Stepwise mutation of an antibody Fv against a Beggiatoa transcriptional regulator

The target was a transcriptional regulator from Beggiatoa, or possibly one domain of it: MDKTTILEQLRDSFGTIEEAAKHFRTSRVLLYQSIDGKGARAVRVALAKHFKVYPSDIWQDGTFTRVIDDYEMTEKMQ

The starting Fv, numbered sequentially along each chain: VH: EVQLVESGGGLVQPGGSLRLSCATSGYTFSNDYIHWMRQAPGKGLEWVAGIDLDTGSTSHNQRFMDRFTISVDKSTSTAYMQMNSLRAEDTAVYYCARLSFSESGYRLEEEFVWGQGTLVTVSS VL: DIQMTQSPSSLSASVGDRVTITCRASQDIYDSLNWYQQKPGKAPKLLIYYADRLASGVPSRFSGSGSGTDYTLTISSLQPEDFATYYCQQSDSYPFTFGQGTKVEIK

The two are predicted to dock like this:
């Protein structure tokens, strides 16, 4: 999923990037960095959960592996 | 549980250099930022720079960017700030702080833990 | 850069008083506002993040409110350990910027 698609889907879900940031309880600068595949993994996991996909389906830069995806998406629920 | 220890402060003459260290006791370098702040004696707080520990990406306060640079050594869990061309107005306590996030129920929880600081004095 | 202005610069209060400190940003910061407590010779301690979220281990007498450019820290019943300097800080955009501080003193 590329950056433009992520931003469009966030705007579709929340109206603005500002409202998306409020939903996740993060700042605009940190949300933008996470969309770019940077920053804390926890923010990127929250995005992946919102889109109902694995983080490695969004970012293919080696930060997320199959083992990490399975751990983050199945064991950290609630 | 996360602890940060700054070191490398001291007395230096104008035009000199110092390298500050921020040793962390944590091992979750991949989910955190390190930020550097400073506080001149009797004054408020000022943000200097930050580094994304996962990617190494840095952000700098532009007023210091030419003189202060930051880096990280993942093998020793230590962040660094190189300060060059020091001036009297750079006299301050320098803090490192760890910004970390955790995800719970589609919401983020934030933790921002500061070290105790290291004093840099720039004087003839 | 986003300027952060705190009011008042200092105040005197008694144990048990309700204390209110305000912080104004020069532009909308979209609730990305932290509050810190700092005691003499110590590092700042995070009290409130994201305008109204209580940080871990912080007593419930501390609360934050506000939106847009105007934010408030409230201490509902001041305790002896609350005499300190308080700072607001915006995290919406770099550079992160702080208010000038509010010193809370014993009356």

All structures and binding effects described here were inferred by computation, and none was observed experimentally.

The first step was VL Y30I/Y94R. VL Y30 had rested against target E18 and R28, and VL Y94 against target V29. The variant ranked far worse than its parent, the best design so far, and could not be placed reliably on the target. An arginine beside hydrophobic V29 may have been a poor match, but either mutation could have been responsible.

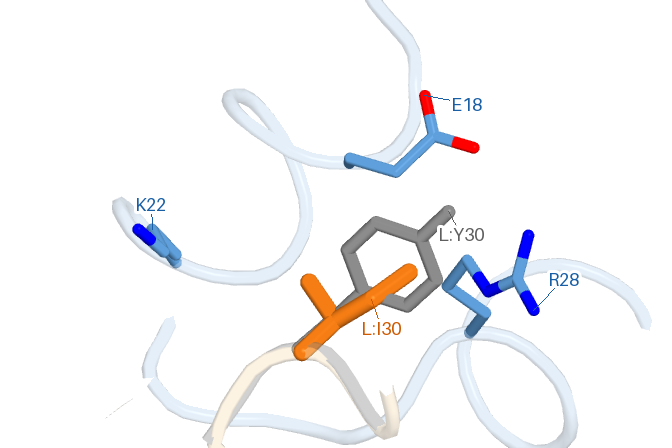
VL Y30I is overlaid on the parent's pose near target E18, K22 and R28, with the old side chain gray, the new one orange and target residues blue. Dashes in these pictures mark polar contacts in a single prediction; the description keeps to bonds found in a majority of the models.

VH E103W replaced a CDR-H3 glutamate that touched target A46 and formed a salt bridge with target K49. The result was a poorer predicted binder. Its binding geometry was uncertain, though losing the charge pair and adding a bulky ring were both plausible costs.

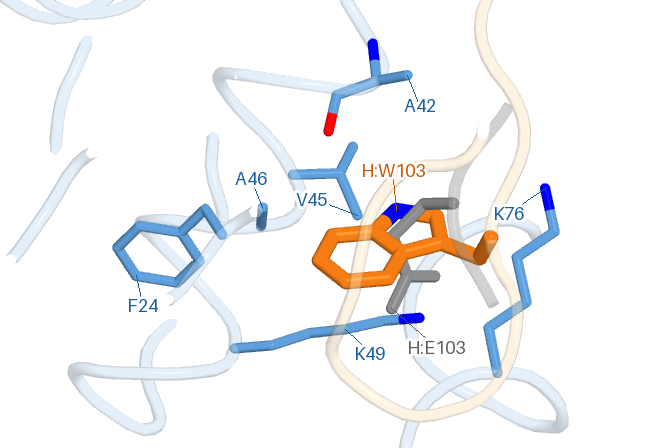
VH E103W is shown with target V45, A46, K49 and K76.

VL S32Y enlarged a serine that only grazed target T26 and S27. This was computed to be strongly unfavorable. No dependable pose emerged, perhaps because the site had no room for a ring.

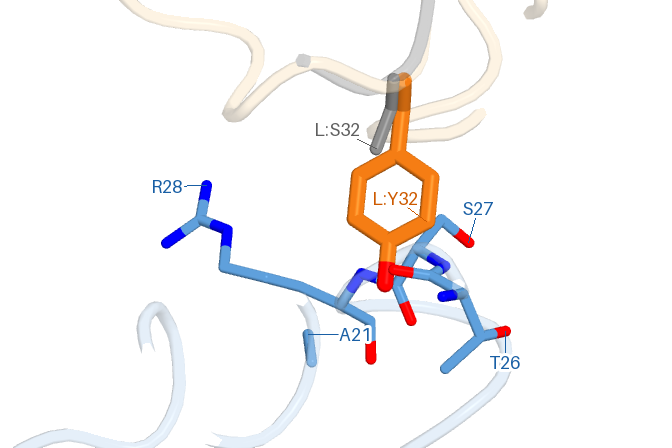
VL S32Y is superimposed on the parent's pose beside target T26, S27 and R28.

VH Y106D changed a CDR-H3 tyrosine that lay against target K49. The modelled interface improved, and the variant became the parent. The aspartate hydrogen-bonded to target H23 and contacted target H50, suggesting that a short, polar acceptor suited these histidines. Nearby, VH L108 gained contact with target A46, VH E103 shifted from A46 to target V45, and VH Y33 reached target A40.

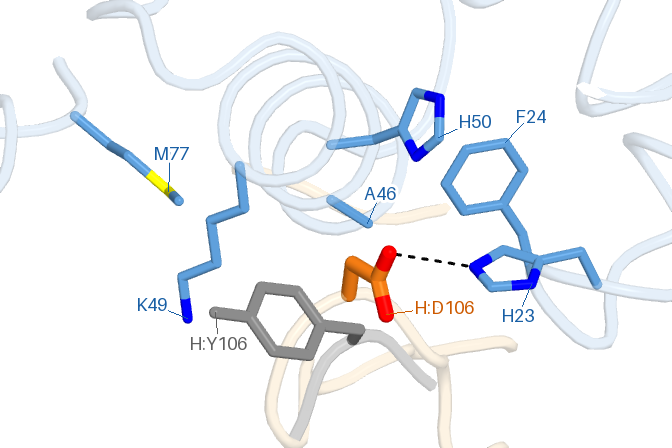
VH Y106D appears among target H23, K49 and H50.

The next step combined VH D54G with VL Y30Q. The aspartate had formed salt bridges with target R41 and R44, while the tyrosine met target E18 and R28. The pair was predicted to bind worse. VL Q30 kept both neighbors and added target K22, but VH G54 made no lasting contact. The lost bridges were the likelier cause, despite a new one between VH E103 and target K76.

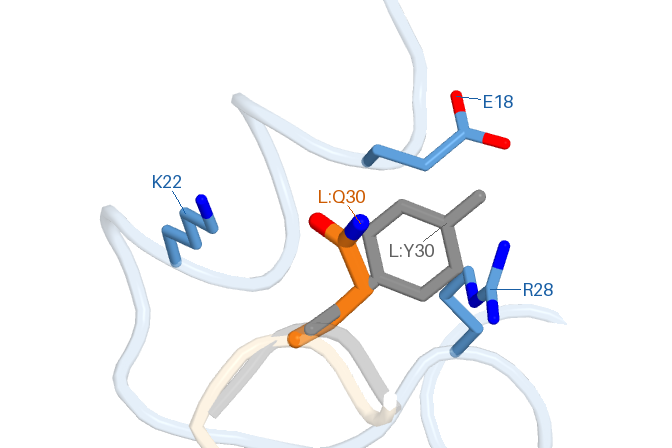
VL Y30Q is drawn with target E18, K22 and R28.

VH D106T/R107D altered two residues that hydrogen-bonded to target H23. VH D106 also touched target H50, and VH R107 sat close to the like charge of target R25. The modelled interface deteriorated sharply. VH D107 did form a salt bridge with R25, but both bonds to H23 vanished and VH T106 found no stable partner. Relieving a repulsion apparently did not repay the loss of the histidine contacts.

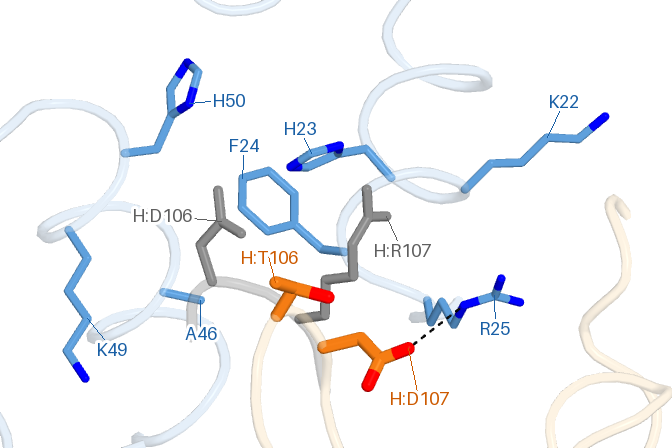
VH D106T/R107D is shown with target H23, R25 and H50.

VH D106G/L108Y changed the same aspartate along with a leucine nestled among target F24, T26, A42, V43 and A46, its backbone bonded to that of F24. The variant was a much poorer predicted binder, with no trustworthy placement. Tyrosine may have overfilled this largely hydrophobic patch, while glycine offered the histidines no side chain.

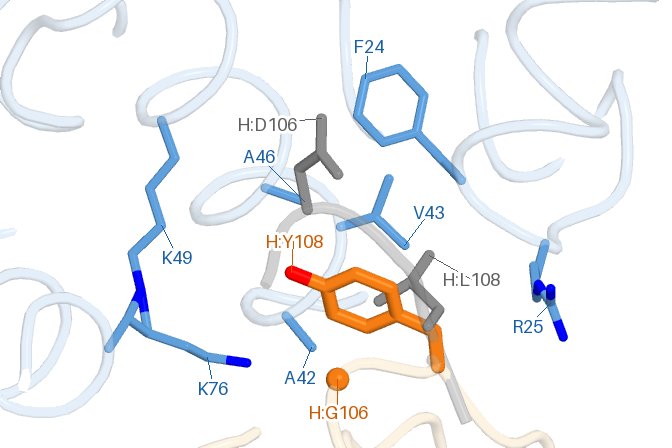
VH D106G/L108Y is seen near target F24, A42, V43 and A46.

VH S57D put a charge on a CDR-H2 position that had just brushed target K38. Predicted binding was essentially unchanged, so the parent stayed. A salt bridge to K38 formed, but VH Y33 and D52 lost packing against target A40 and G39, respectively. These effects may have cancelled, and bridges at an interface's rim often add little because water competes for the charges.

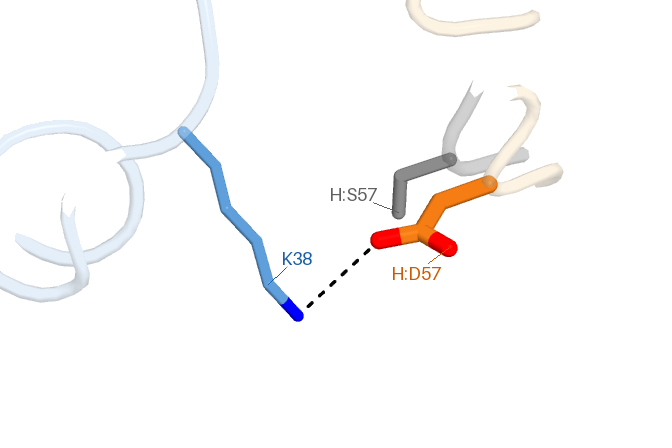
VH S57D is pictured with target K38.

VH S30T added a methyl group to a serine with no persistent target contact. It ranked about level with the parent and was not kept. The threonine was equally unengaged, which probably explained the indifference.

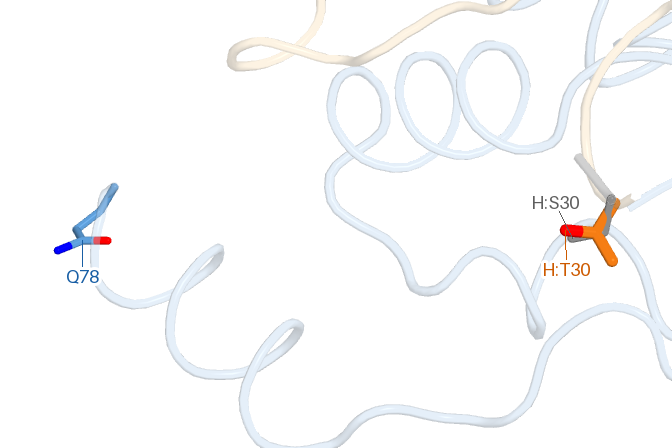
VH S30T is shown with target Q78.

In VH Y33F/G105S, the original tyrosine had packed against target L30, G39 and A40 and hydrogen-bonded to target Q33, while the glycine's backbone bonded to target K49. The combination was computed to be unfavorable. VH S105 kept its bond, but VH F33 lost Q33 and A40, and VH D52, F101 and D106 each lost some packing. The missing hydroxyl was a reasonable suspect, although serine could also have strained CDR-H3.

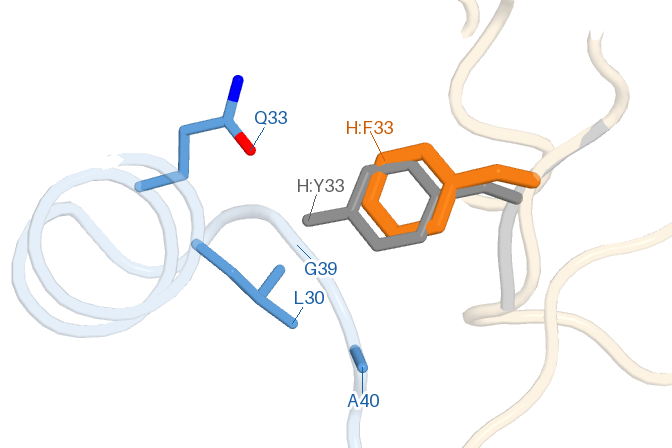
VH Y33F appears beside target L30, Q33, G39 and A40.

VH G105F was then paired with VL D92I. The glycine had bonded to target K49, and the aspartate had made a salt bridge with target R28 and a backbone hydrogen bond with target V29. This design ranked far worse, and its position on the target was unresolved. Loss of the bridge, bulk in place of glycine, or both could have been to blame.

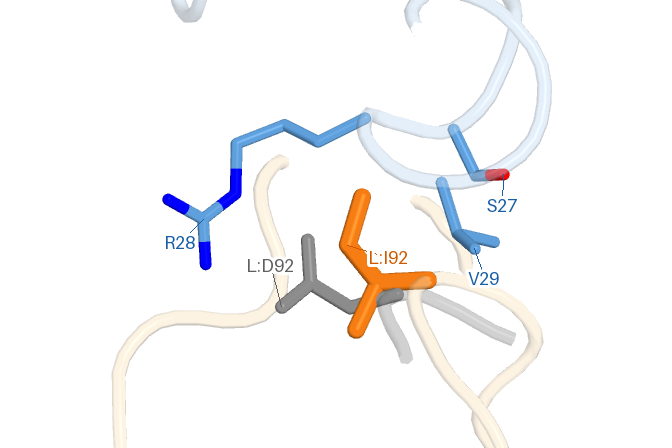
VL D92I is laid onto the parent's pose by target S27, R28 and V29.

VH E103K reversed the charge of the glutamate that touched target V45 and paired with target K49. It was predicted to bind worse. The lysine bridged to target E72 instead, while VH L108 lost packing against target F24 and T26. Together with the tryptophan result, this suggested a preference for an acid facing K49.

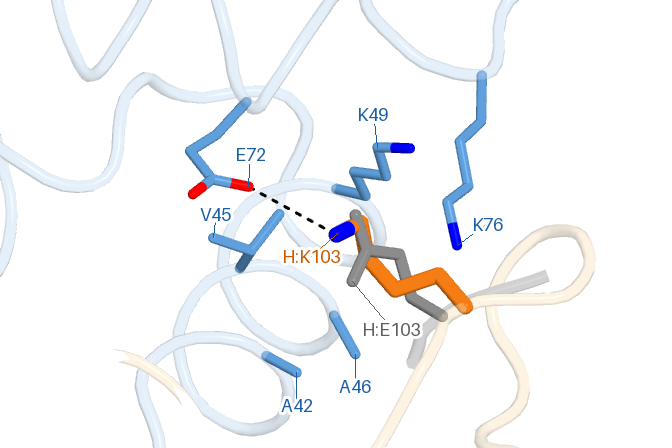
VH E103K is drawn among target V45, K49, E72 and K76.

VL Y30V/S91M replaced the tyrosine beside target E18 and R28 and a serine whose backbone bonded to target S27. The variant was a better predicted binder and took over as parent. VL V30 kept those neighbors and added target K22, and VL M91 preserved the backbone bond. VL Y94 gained a hydrogen bond to target Q33, and VL F96 met target V29. CDR-L3 may have settled more snugly, though neither mutation could be credited alone.

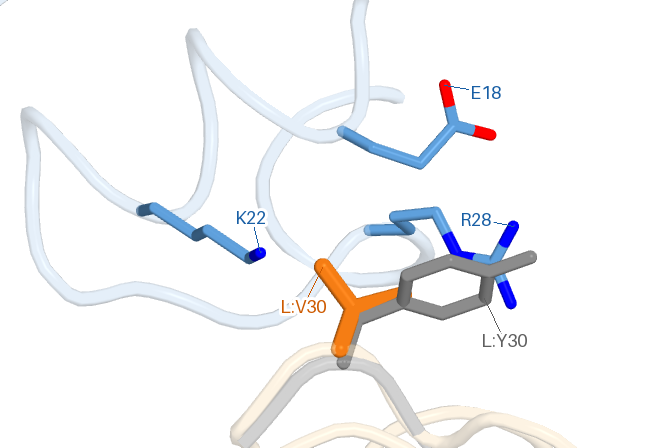
VL Y30V is shown against target E18, K22 and R28.

VL V30I/D92T changed that valine, which touched target E18, K22 and R28, and the aspartate paired with R28. The modelled interface deteriorated greatly. VL I30 matched the valine's contacts, whereas VL T92 only skimmed target S27, R28 and V29, pointing to the lost salt bridge as the probable cause.

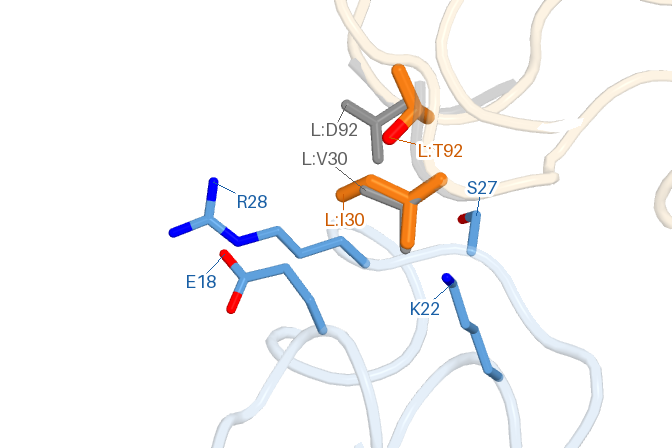
VL V30I/D92T appears with target E18, K22, S27 and R28.

VL S32N modestly enlarged the serine, which now rested on target S27. It was predicted to bind far worse. The asparagine still touched S27, and the only loss was between VH T55 and target K38, so the contacts did not explain the drop. As with tyrosine here, size may have mattered.

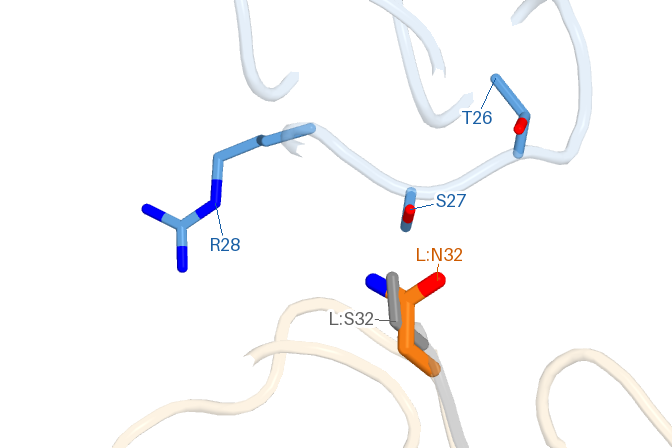
VL S32N is seen beside target T26, S27 and R28.

In VL D31N/Y50Q, the original aspartate had lightly touched target K22. The tyrosine had lain on target K22, R25 and T26 and hydrogen-bonded to the backbone of target A21 and K22. The pair ranked better and was carried forward. VL N31 remained marginal, and VL Q50 kept only R25 and T26. No new contact accounted for the gain, which could have come from either mutation.

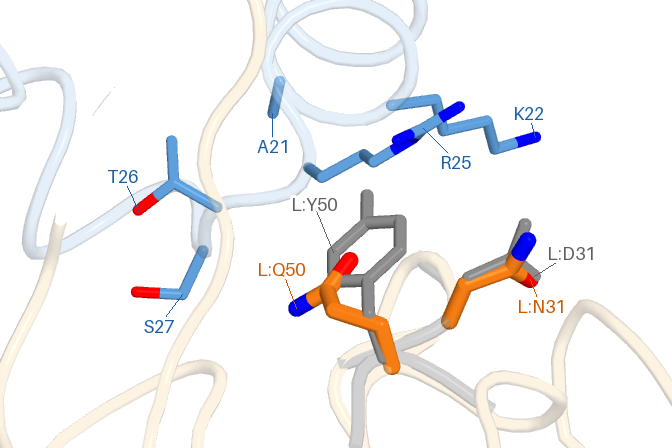
VL D31N/Y50Q is drawn with target A21, K22, R25 and T26.

VL D92F replaced the aspartate that bridged to target R28 and shared a backbone bond with target V29. It was computed to be highly unfavorable, and no credible complex was obtained. Made alone, it supported the inference from isoleucine and threonine that this position needed its negative charge, although bulk may also have hurt.

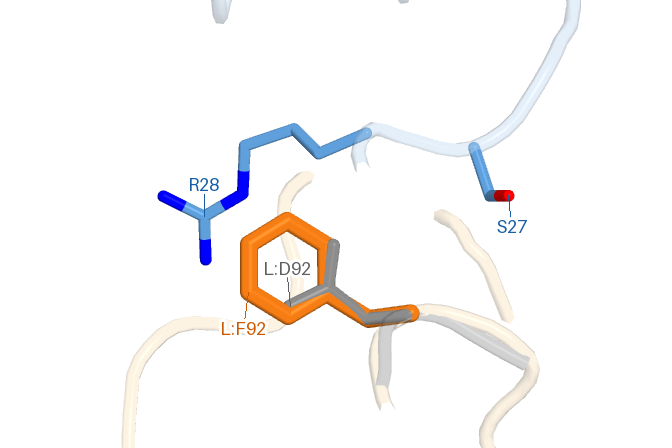
VL D92F is overlaid on the parent's pose near target S27 and R28.

The best design overall carried VH Y106D and VL Y30V/D31N/Y50Q/S91M. It ranked far better than the start, and its interface was modelled with confidence.

Its sequence: VH: EVQLVESGGGLVQPGGSLRLSCATSGYTFSNDYIHWMRQAPGKGLEWVAGIDLDTGSTSHNQRFMDRFTISVDKSTSTAYMQMNSLRAEDTAVYYCARLSFSESGDRLEEEFVWGQGTLVTVSS VL: DIQMTQSPSSLSASVGDRVTITCRASQDIVNSLNWYQQKPGKAPKLLIYQADRLASGVPSRFSGSGSGTDYTLTISSLQPEDFATYYCQQMDSYPFTFGQGTKVEIK

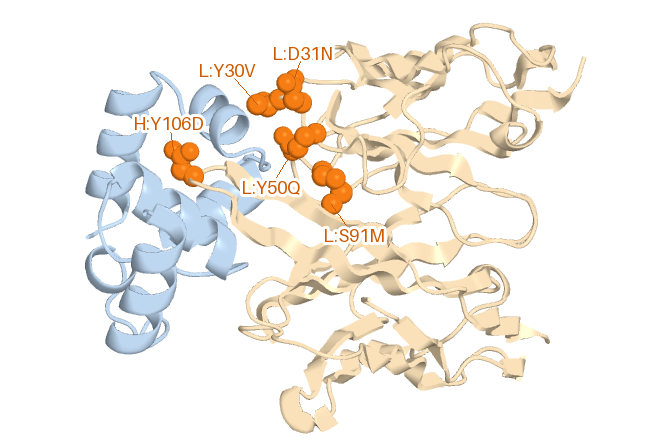
The whole final complex shows the target in pale blue, the binder in pale orange and the mutated side chains as orange spheres.

The predictions favored a binder that met this target's basic residues with well-placed acids: VL D92 at target R28, VH E103 at target K49 and K76, and probably VH D54 at target R41. They favored aspartate at VH 106 for target H23 and H50, with VH R107 also bonding to H23. Hydrophobic packing came from VH L108 around target F24 and V43, VH F101 on target L30, and VL Y94 and F96 on target V29, while the tyrosines VH Y33 and VL Y94 hydrogen-bonded to target Q33. Small serine was preferred at VL 32. VL V30 with M91, and VL N31 with Q50, were supported only as pairs.

The predictions argued against removing those acids or enlarging VL S32 and, less directly, against enlarging VH G105 or L108 or dropping the hydroxyl of VH Y33. New salt bridges brought no predicted gain when existing contacts were lost along the way.